The target is a plasmid stabilization system protein from Methanoculleus.

Target sequence: MYALIYSPGAQKDVAGLPRDMAVRIHTSLKKIKADLYNHVRKLEGSFAVPLYSYRIGQYRCILTIEDNKLVIFVVEIGYKNISRKY

Starting nanobody, numbered sequentially rather than by an antibody scheme: QVQLVESGGGLVQAGGSLRLSCAASGNTRNILAMGWYRQTPGSQRELVATIVVRDGNFAGNTNYVDSVKGRFTISGDNAKNTVYLQMSSLKPEDTAVYYCNLLRYDEEEGELYNYWGQGTQVTVSS

The two are predicted to dock like this:
């Protein structure tokens, strides 16, 4: 089972959200652990490690996935326009 | 586990002021944010104000619902694990039960814990 870990930046992002949305995002991320790759989209680009996007309503979570360690690492959470960085 | 105790509610005339307090106790490690929400009968809780923890202090970004901007101020006292909502220029529309909220993160379990207080009634008469 994947461990779910928030980066310091993602912790700051979730702290700034309406509380119901923060809870909804966290709950949704926990649910996709069992079928992870069917719920995320791999981002195109030359990144040091593969990045993935997961959408919840108008928000997106940017993730890395370490299959050998069974870790989902939340890099960033933001409104849908954060994709402009990627 | 965390316990949140609100105080400072009551009856006030329109145009008046109140200061709400929320004291947090218990496992207060890794608090990400605290805030105030309000609810009227038959409605969902709505955000009023939040304050983000920065560098272990209540000094991060604040956020307010538009209807209270310029009238309400959220602040915190790290020494007391307490946040305040200074409410000024109160209107009858501000009448509600006000709830304190605390969000913390447990890295070992990978969990976000969300806590609510019992609420304090604010009533603004015209």
């Amino acid at each position: 089972m994947y461990a779910l870990i928030y980066s310091p930046g993602a912790q700051k992002d979730v702290a700034g959200l309406p509380r119901d949305m923060a809870v909804r995002i966290h709950t949704s991320l926990k649910k996709i652990k069992a079928d992870l790759y069917n719920h995320v989209r791999k981002l195109e680009g030359s990144f040091a490690v593969p990045l993935y996007s997961y959408r919840i309503g108008q928000y997106r979570c940017i993730l890395t996935i370490e299959d050998n360690k069974l870790v989902i690492f939340v890099v960033e959470i933001g409104y849908k326009n954060i994709s402009r960085k990627y | 586990q965390v316990q949140l105790v609100e105080s400072g509610g009551g009856l006030v005339q329109a145009g008046g002021s109140l200061r709400l307090s929320c004291a947090a106790s218990g496992n207060t490690r890794n608090i990400l944010a605290m805030g105030w929400y309000r609810q009227t009968p038959g409605s969902q809780r709505e955000l009023v104000a939040t304050i983000v923890v920065r560098d272990g202090n209540f000094a991060g970004n604040t956020n307010y619902v538009d209807s209270v901007k310029g009238r309400f101020t959220i602040s915190g006292d790290n020494a007391k694990n307490t946040v305040y909502l200074q409410m000024s220029s109160l209107k009858p529309e501000d009448t509600a039960v006000y709830y304190c909220n605390l969000l913390r993160y447990d890295e070992e379990e990978g969990e976000l814990y969300n806590y609510w207080g019992q609420g304090t009634q604010v009533t603004v008469s015209s």

All structures and effects here come from comparing computer predictions, and none is measured.

The first step makes two substitutions in CDR3, L103I and Y105S. L103 rests against the target's V14 and R19, while Y105 lies against target Y6 and Q11 and hydrogen bonds to the Y6 backbone. The pair makes for a far worse predicted binder, with no reliable placement on the target. Serine probably cannot span the space the tyrosine fills, though the reshaped side chain at 103 may contribute too.

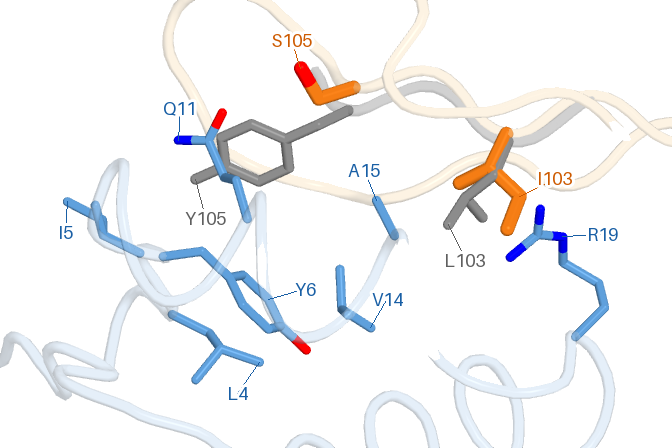
L103I and Y105S near target Y6, Q11, V14 and R19, with old side chains gray, new ones orange and target residues blue. In every panel, a dashed line is a polar contact in that particular model; the discussion ignores those that don't recur across predictions.

Next come V52Q in CDR2, where valine touches target A15, and E109T in CDR3, where glutamate has no lasting contact. With these substitutions the nanobody is expected to bind much less strongly. No convincing complex forms, and the few contacts at stake do not explain why.

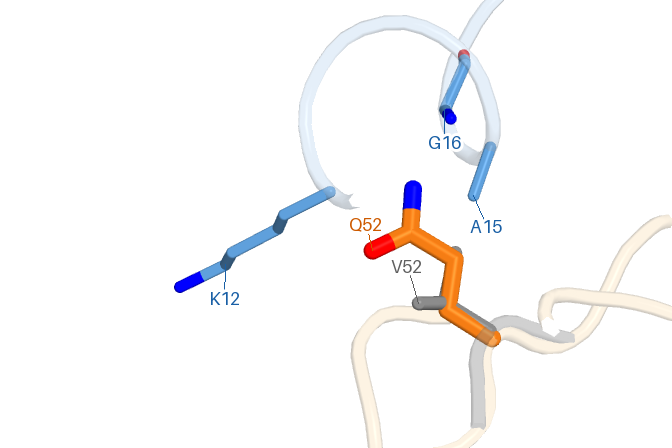
V52Q beside target K12, A15 and G16.

A33I enlarges a CDR1 residue that grazes target A15 and R19. It comes with L112V in CDR3, where leucine nestles among target Y6, V14 and H26 and its backbone hydrogen bonds to H26. This variant is modelled to engage far less tightly than the current lead, still the starting design. Its position is uncertain. Valine may fall short of that patch, or isoleucine may crowd the interface.

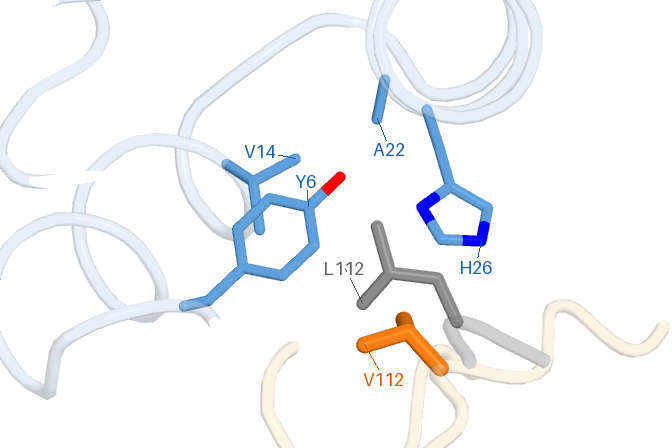
L112V near target Y6, V14 and H26.

L103P and Y105F return to the leucine on target V14 and R19 and the tyrosine on target Y6 and Q11. Predicted binding deteriorates sharply, and no dependable pose emerges. Phenylalanine keeps the ring but lacks the hydroxyl, while proline restricts the backbone and removes its NH, so either could be responsible.

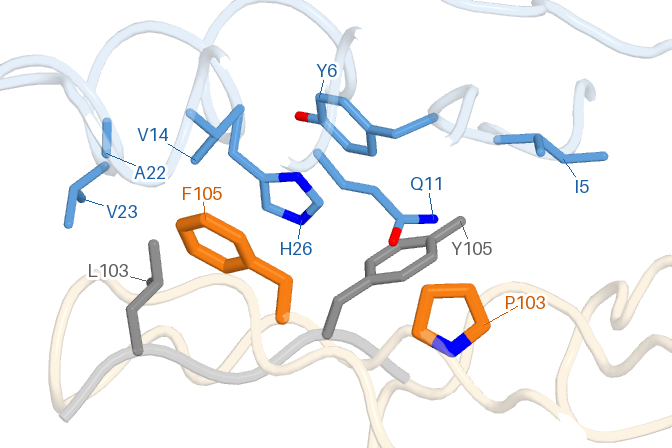
Y105F and L103P with target Y6, Q11 and V14.

The following step pairs L32Q, at a CDR1 leucine touching target Q11, with Y105W, at the tyrosine that shares that contact. The screen predicts greatly weakened binding and cannot settle on a complex. Both neighbours of target Q11 change at once, one becoming polar and the other bulkier, which plausibly spoils their fit around it.

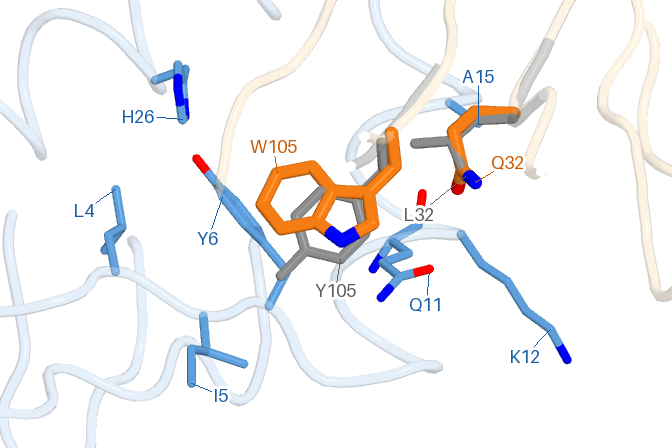
Y105W and L32Q around target Y6, Q11 and K12.

A33P puts proline at the edge of target A15 and R19, and L112I rearranges the side chain lying on target Y6, V14 and H26. Together they make for a much poorer predicted binder, without a trustworthy pose. Isoleucine is as hydrophobic as leucine but branches nearer the backbone, so shape may matter here. Proline could equally be distorting CDR1.

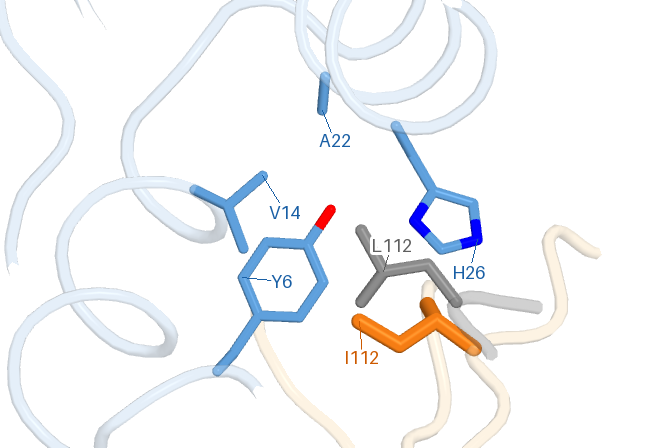
L112I near target Y6, V14 and H26.

V52Q, at the valine on target A15, now comes with N114D, at a CDR3 asparagine touching target R19 and V23. Edited this way, the nanobody is predicted to bind more strongly, and it becomes the current lead. Q52 keeps the contact with target A15, while D114 keeps target V23 but loses R19. An added negative charge may suit this basic face, but no salt bridge appears, and the contacts do not tell us which substitution helps.

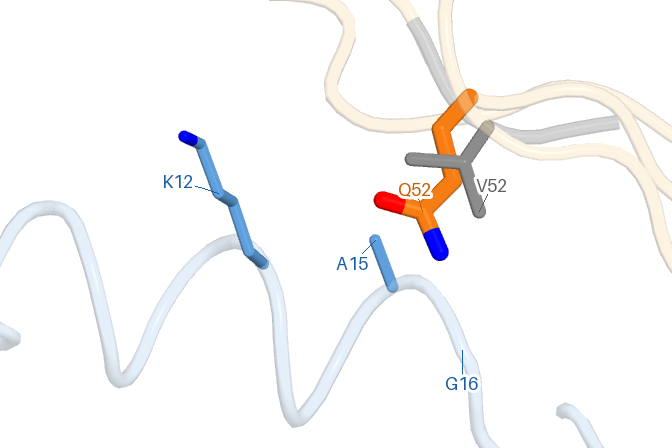
V52Q with target K12, A15 and G16.

On this lead, L103I alters a leucine now resting on target R19 alone, and E109T alters a glutamate without a steady partner. The variant is computed to engage far less tightly than the current lead. It docks differently, with I103 just brushing target V71 and T109 making no consistent contact. Both L103I variants so far lose the original arrangement, hinting that it depends on leucine's shape.

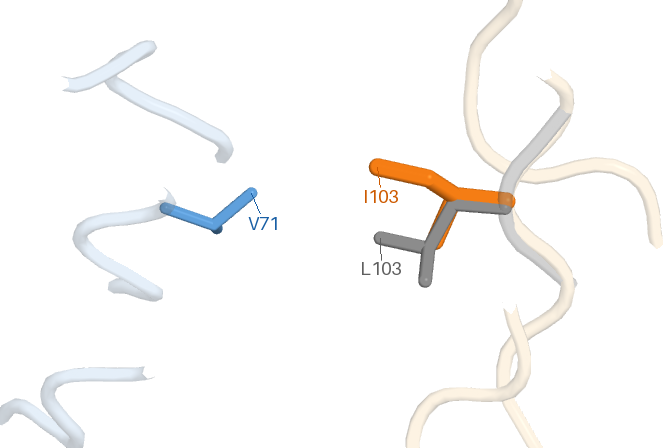
L103I near target V71.

L103D and L112K put charges in place of the leucine on target R19 and the leucine on target Y6, V14 and H26. Predicted binding falls steeply, and the nanobody shifts. D103 forms a salt bridge with target K69, while K112 pairs with target E66 and touches F73, but also sits near the like charge of K69. These ion pairs apparently cannot make up for the lost hydrophobic packing.

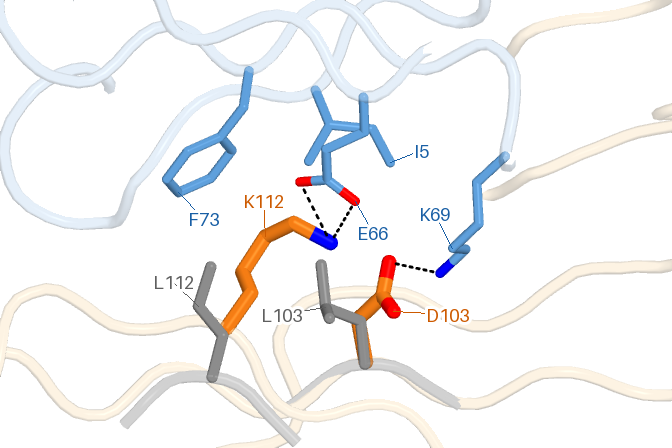
L112K and L103D with target E66, K69 and F73.

N101L and E111K change two polar CDR3 residues. N101 lies against target R19 and hydrogen bonds to it, while E111 hydrogen bonds to target H26 and forms a salt bridge with K30. The screen predicts roughly unchanged binding, so the current lead stays. The pose is different, however, and neither new residue holds a contact. The tie therefore says little about whether the old bonds are dispensable in the original pose.

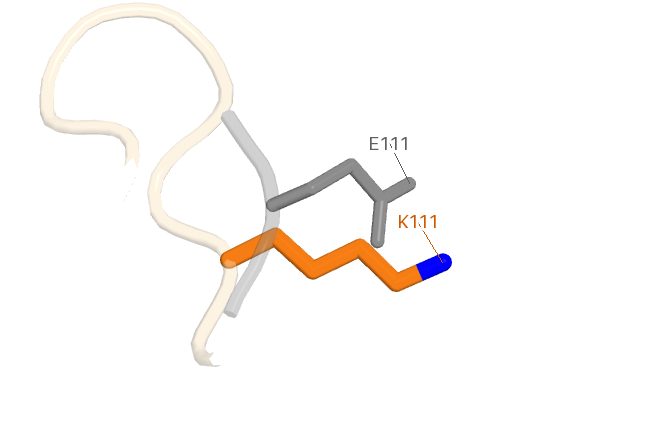
E111K, with no target residue close enough to draw.

L103K replaces the leucine on target R19, and E107N replaces a CDR3 glutamate that skims target I5. This makes for a far weaker predicted binder. In the altered pose, K103 only grazes target K69 and V71, and N107 grazes target P8. Losing leucine's packing is a likely cause, perhaps compounded by bringing a positive charge toward an arginine.

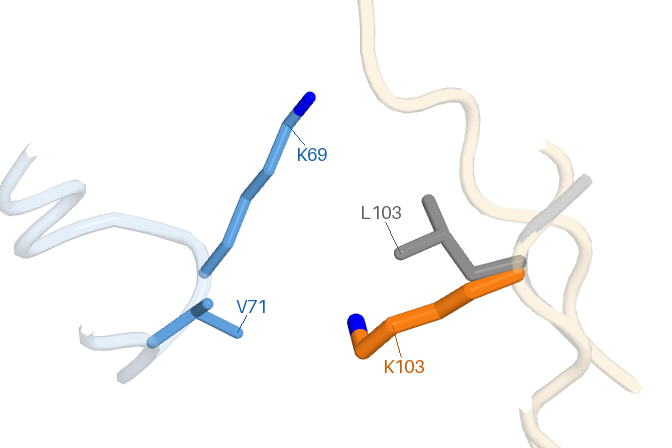
L103K near target K69 and V71.

The next step combines R54E in CDR2 with E109T. Neither old residue has a steady contact in the current lead, although R54 sits near target K12 in the starting design. The nanobody is expected to bind more strongly, and both substitutions are carried forward. E54 forms a salt bridge with target K12, and T109 lightly touches target L4. Turning possible repulsion into attraction is the likeliest explanation, though R54E is not tested alone. The lead now contains both V52Q and E109T, so their earlier poor showing evidently depends on context.

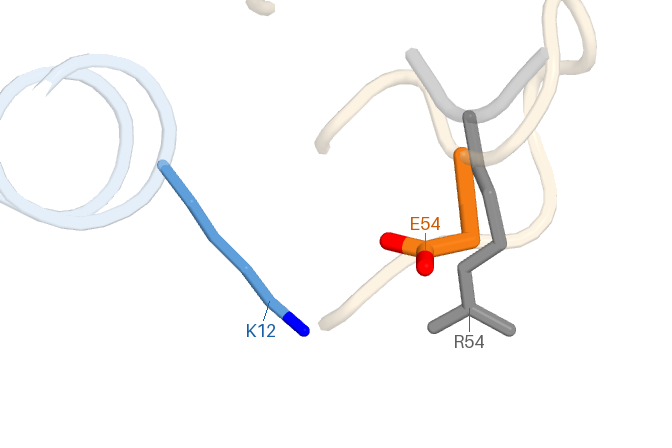
R54E with target K12.

In the current lead, L103 again touches both target V14 and R19, and L112 still covers target Y6, V14 and H26. With L103I and L112P, the nanobody is modelled to engage far less tightly, and no credible complex appears. Proline may bend the backbone that bonds to target H26, and both leucines flanking target V14 are gone.

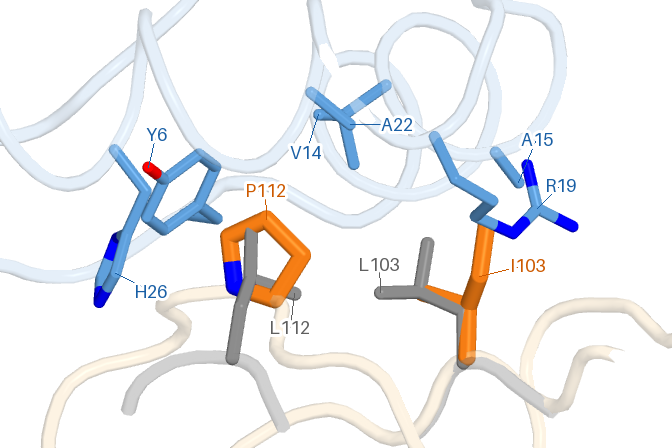
L112P and L103I around target Y6, V14, R19 and H26.

L103I and Y105S are then tried on this newer background, replacing the same contacts with target V14 and R19 and with target Y6 and Q11. Predicted binding again drops drastically, leaving the pose undefined. The gains elsewhere apparently cannot compensate for disturbing this part of CDR3.

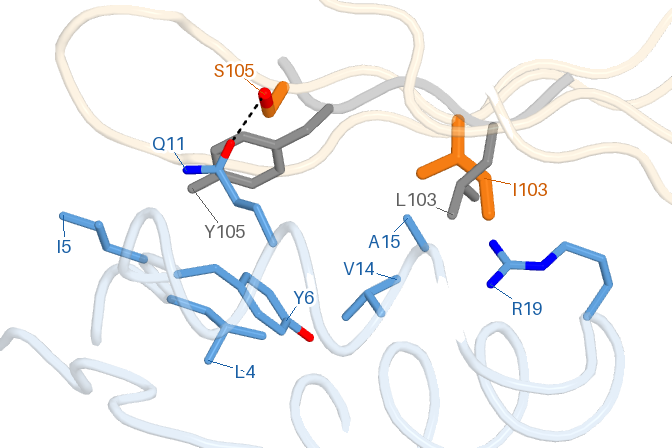
Y105S and L103I with target Y6, Q11, V14 and R19.

Y105I removes the ring on target Y6 and Q11, while G110L adds a side chain where CDR3 passes lightly over target L4, Y6 and H26. The screen predicts much weaker binding and gives no firm placement. Isoleucine has no side-chain hydrogen bonding group, and leucine may lack the room or flexibility that glycine enjoys.

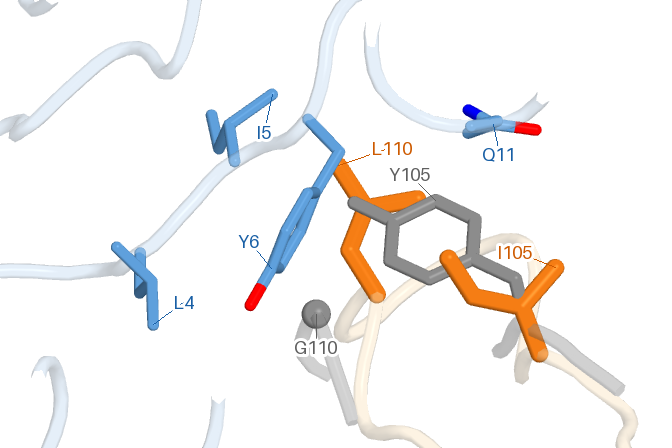
Y105I and G110L near target L4, Y6 and Q11.

L103Y and L112E replace the two leucines that meet at target V14. The result is a far worse predicted binder, with no reliable pose. Tyrosine may be too large beside target R19, and burying glutamate against target Y6 and V14 would probably be costly.

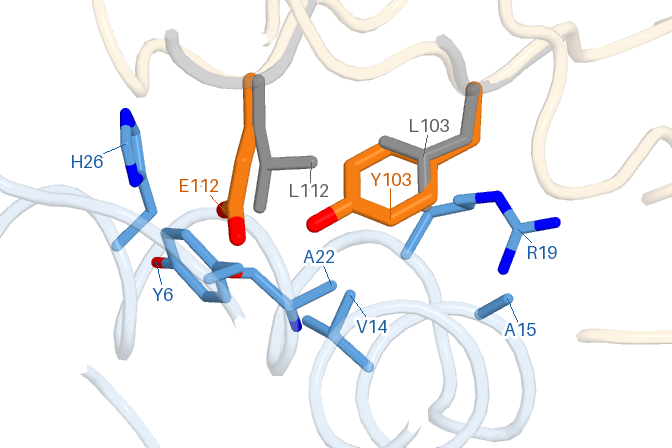
L112E and L103Y near target Y6, V14, R19 and H26.

Y105K and L112H change the two side chains that lie against target Y6. This nanobody is expected to bind much less strongly, and its position is unresolved. A flexible charged chain and a polar ring are presumably poor substitutes for the tyrosine and leucine that fit around that aromatic residue.

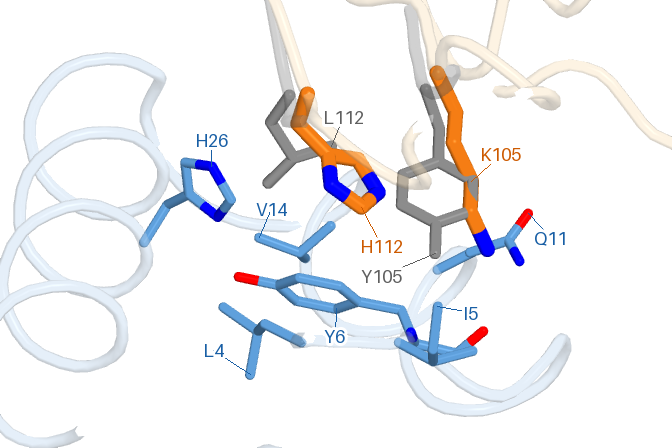
L112H and Y105K with target Y6, Q11, V14 and H26.

T50V swaps a hydroxyl for a methyl at a CDR2 residue that just reaches target R19, and L112Y puts a ring on the patch of target Y6, V14 and H26. The variant is computed to engage far less tightly than the current lead, with no settled complex. Smaller, isomeric, polar and larger replacements for L112 all fare badly, suggesting a close fit to leucine, although each comes with a second substitution.

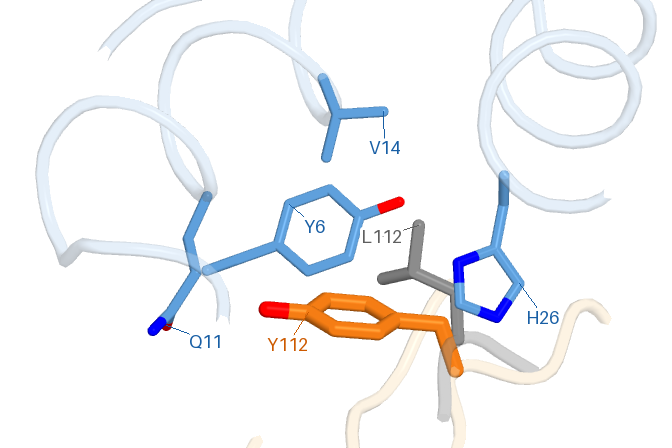
L112Y near target Y6, V14 and H26.

Q52E adds a charge at the contact with target A15, and L103D adds another at the leucine on target V14 and R19. Predicted binding deteriorates severely, and no convincing pose is found. Aspartate might seem a natural partner for target R19, but the pattern at 103 suggests that leucine's nonpolar packing matters more. The effect of Q52E cannot be separated out.

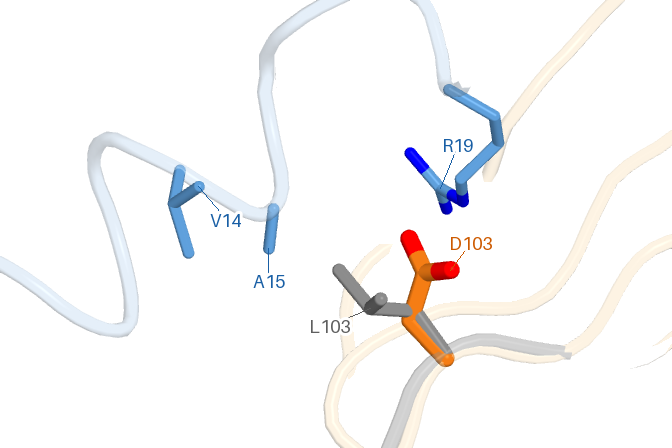
L103D near target V14, A15 and R19.

The best design overall carries V52Q, R54E, E109T and N114D. It is predicted to bind better than the start, with moderate confidence in the interface.

Its sequence is: QVQLVESGGGLVQAGGSLRLSCAASGNTRNILAMGWYRQTPGSQRELVATIQVEDGNFAGNTNYVDSVKGRFTISGDNAKNTVYLQMSSLKPEDTAVYYCNLLRYDEETGELYDYWGQGTQVTVSS

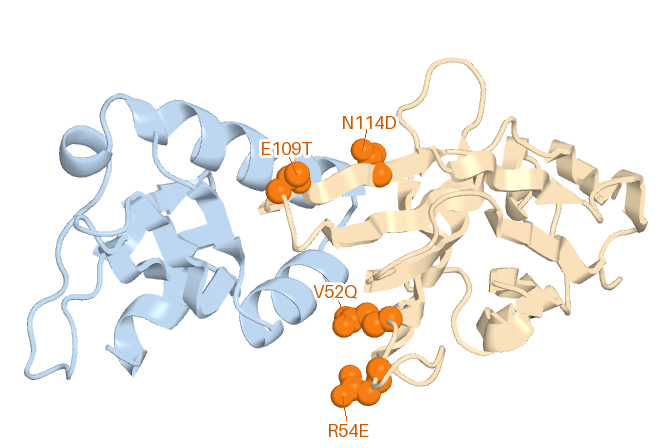
The whole complex, with the target pale blue, the binder pale orange and side chains that differ from the start as orange spheres.

For this target, the predictions favor keeping three CDR3 side chains: leucine at 103 on target V14 and R19, tyrosine at 105 on target Y6 and Q11, and leucine at 112 on target Y6, V14 and H26. Every variant that changes one of them fares far worse, though always with two substitutions at once. Around this core, binder L32 covers target Q11, binder Y37, N101 and W116 surround target R19, and binder E111 pairs with target H26 and K30.

The predicted gains come at the edges, with an acid at 54 facing target K12, glutamine at 52 on target A15, aspartate at 114 by target V23 and threonine at 109, the credit being shared within each pair of substitutions. The models favor tuning charge and polarity there, and avoiding charges, prolines or even modest changes of shape in the core.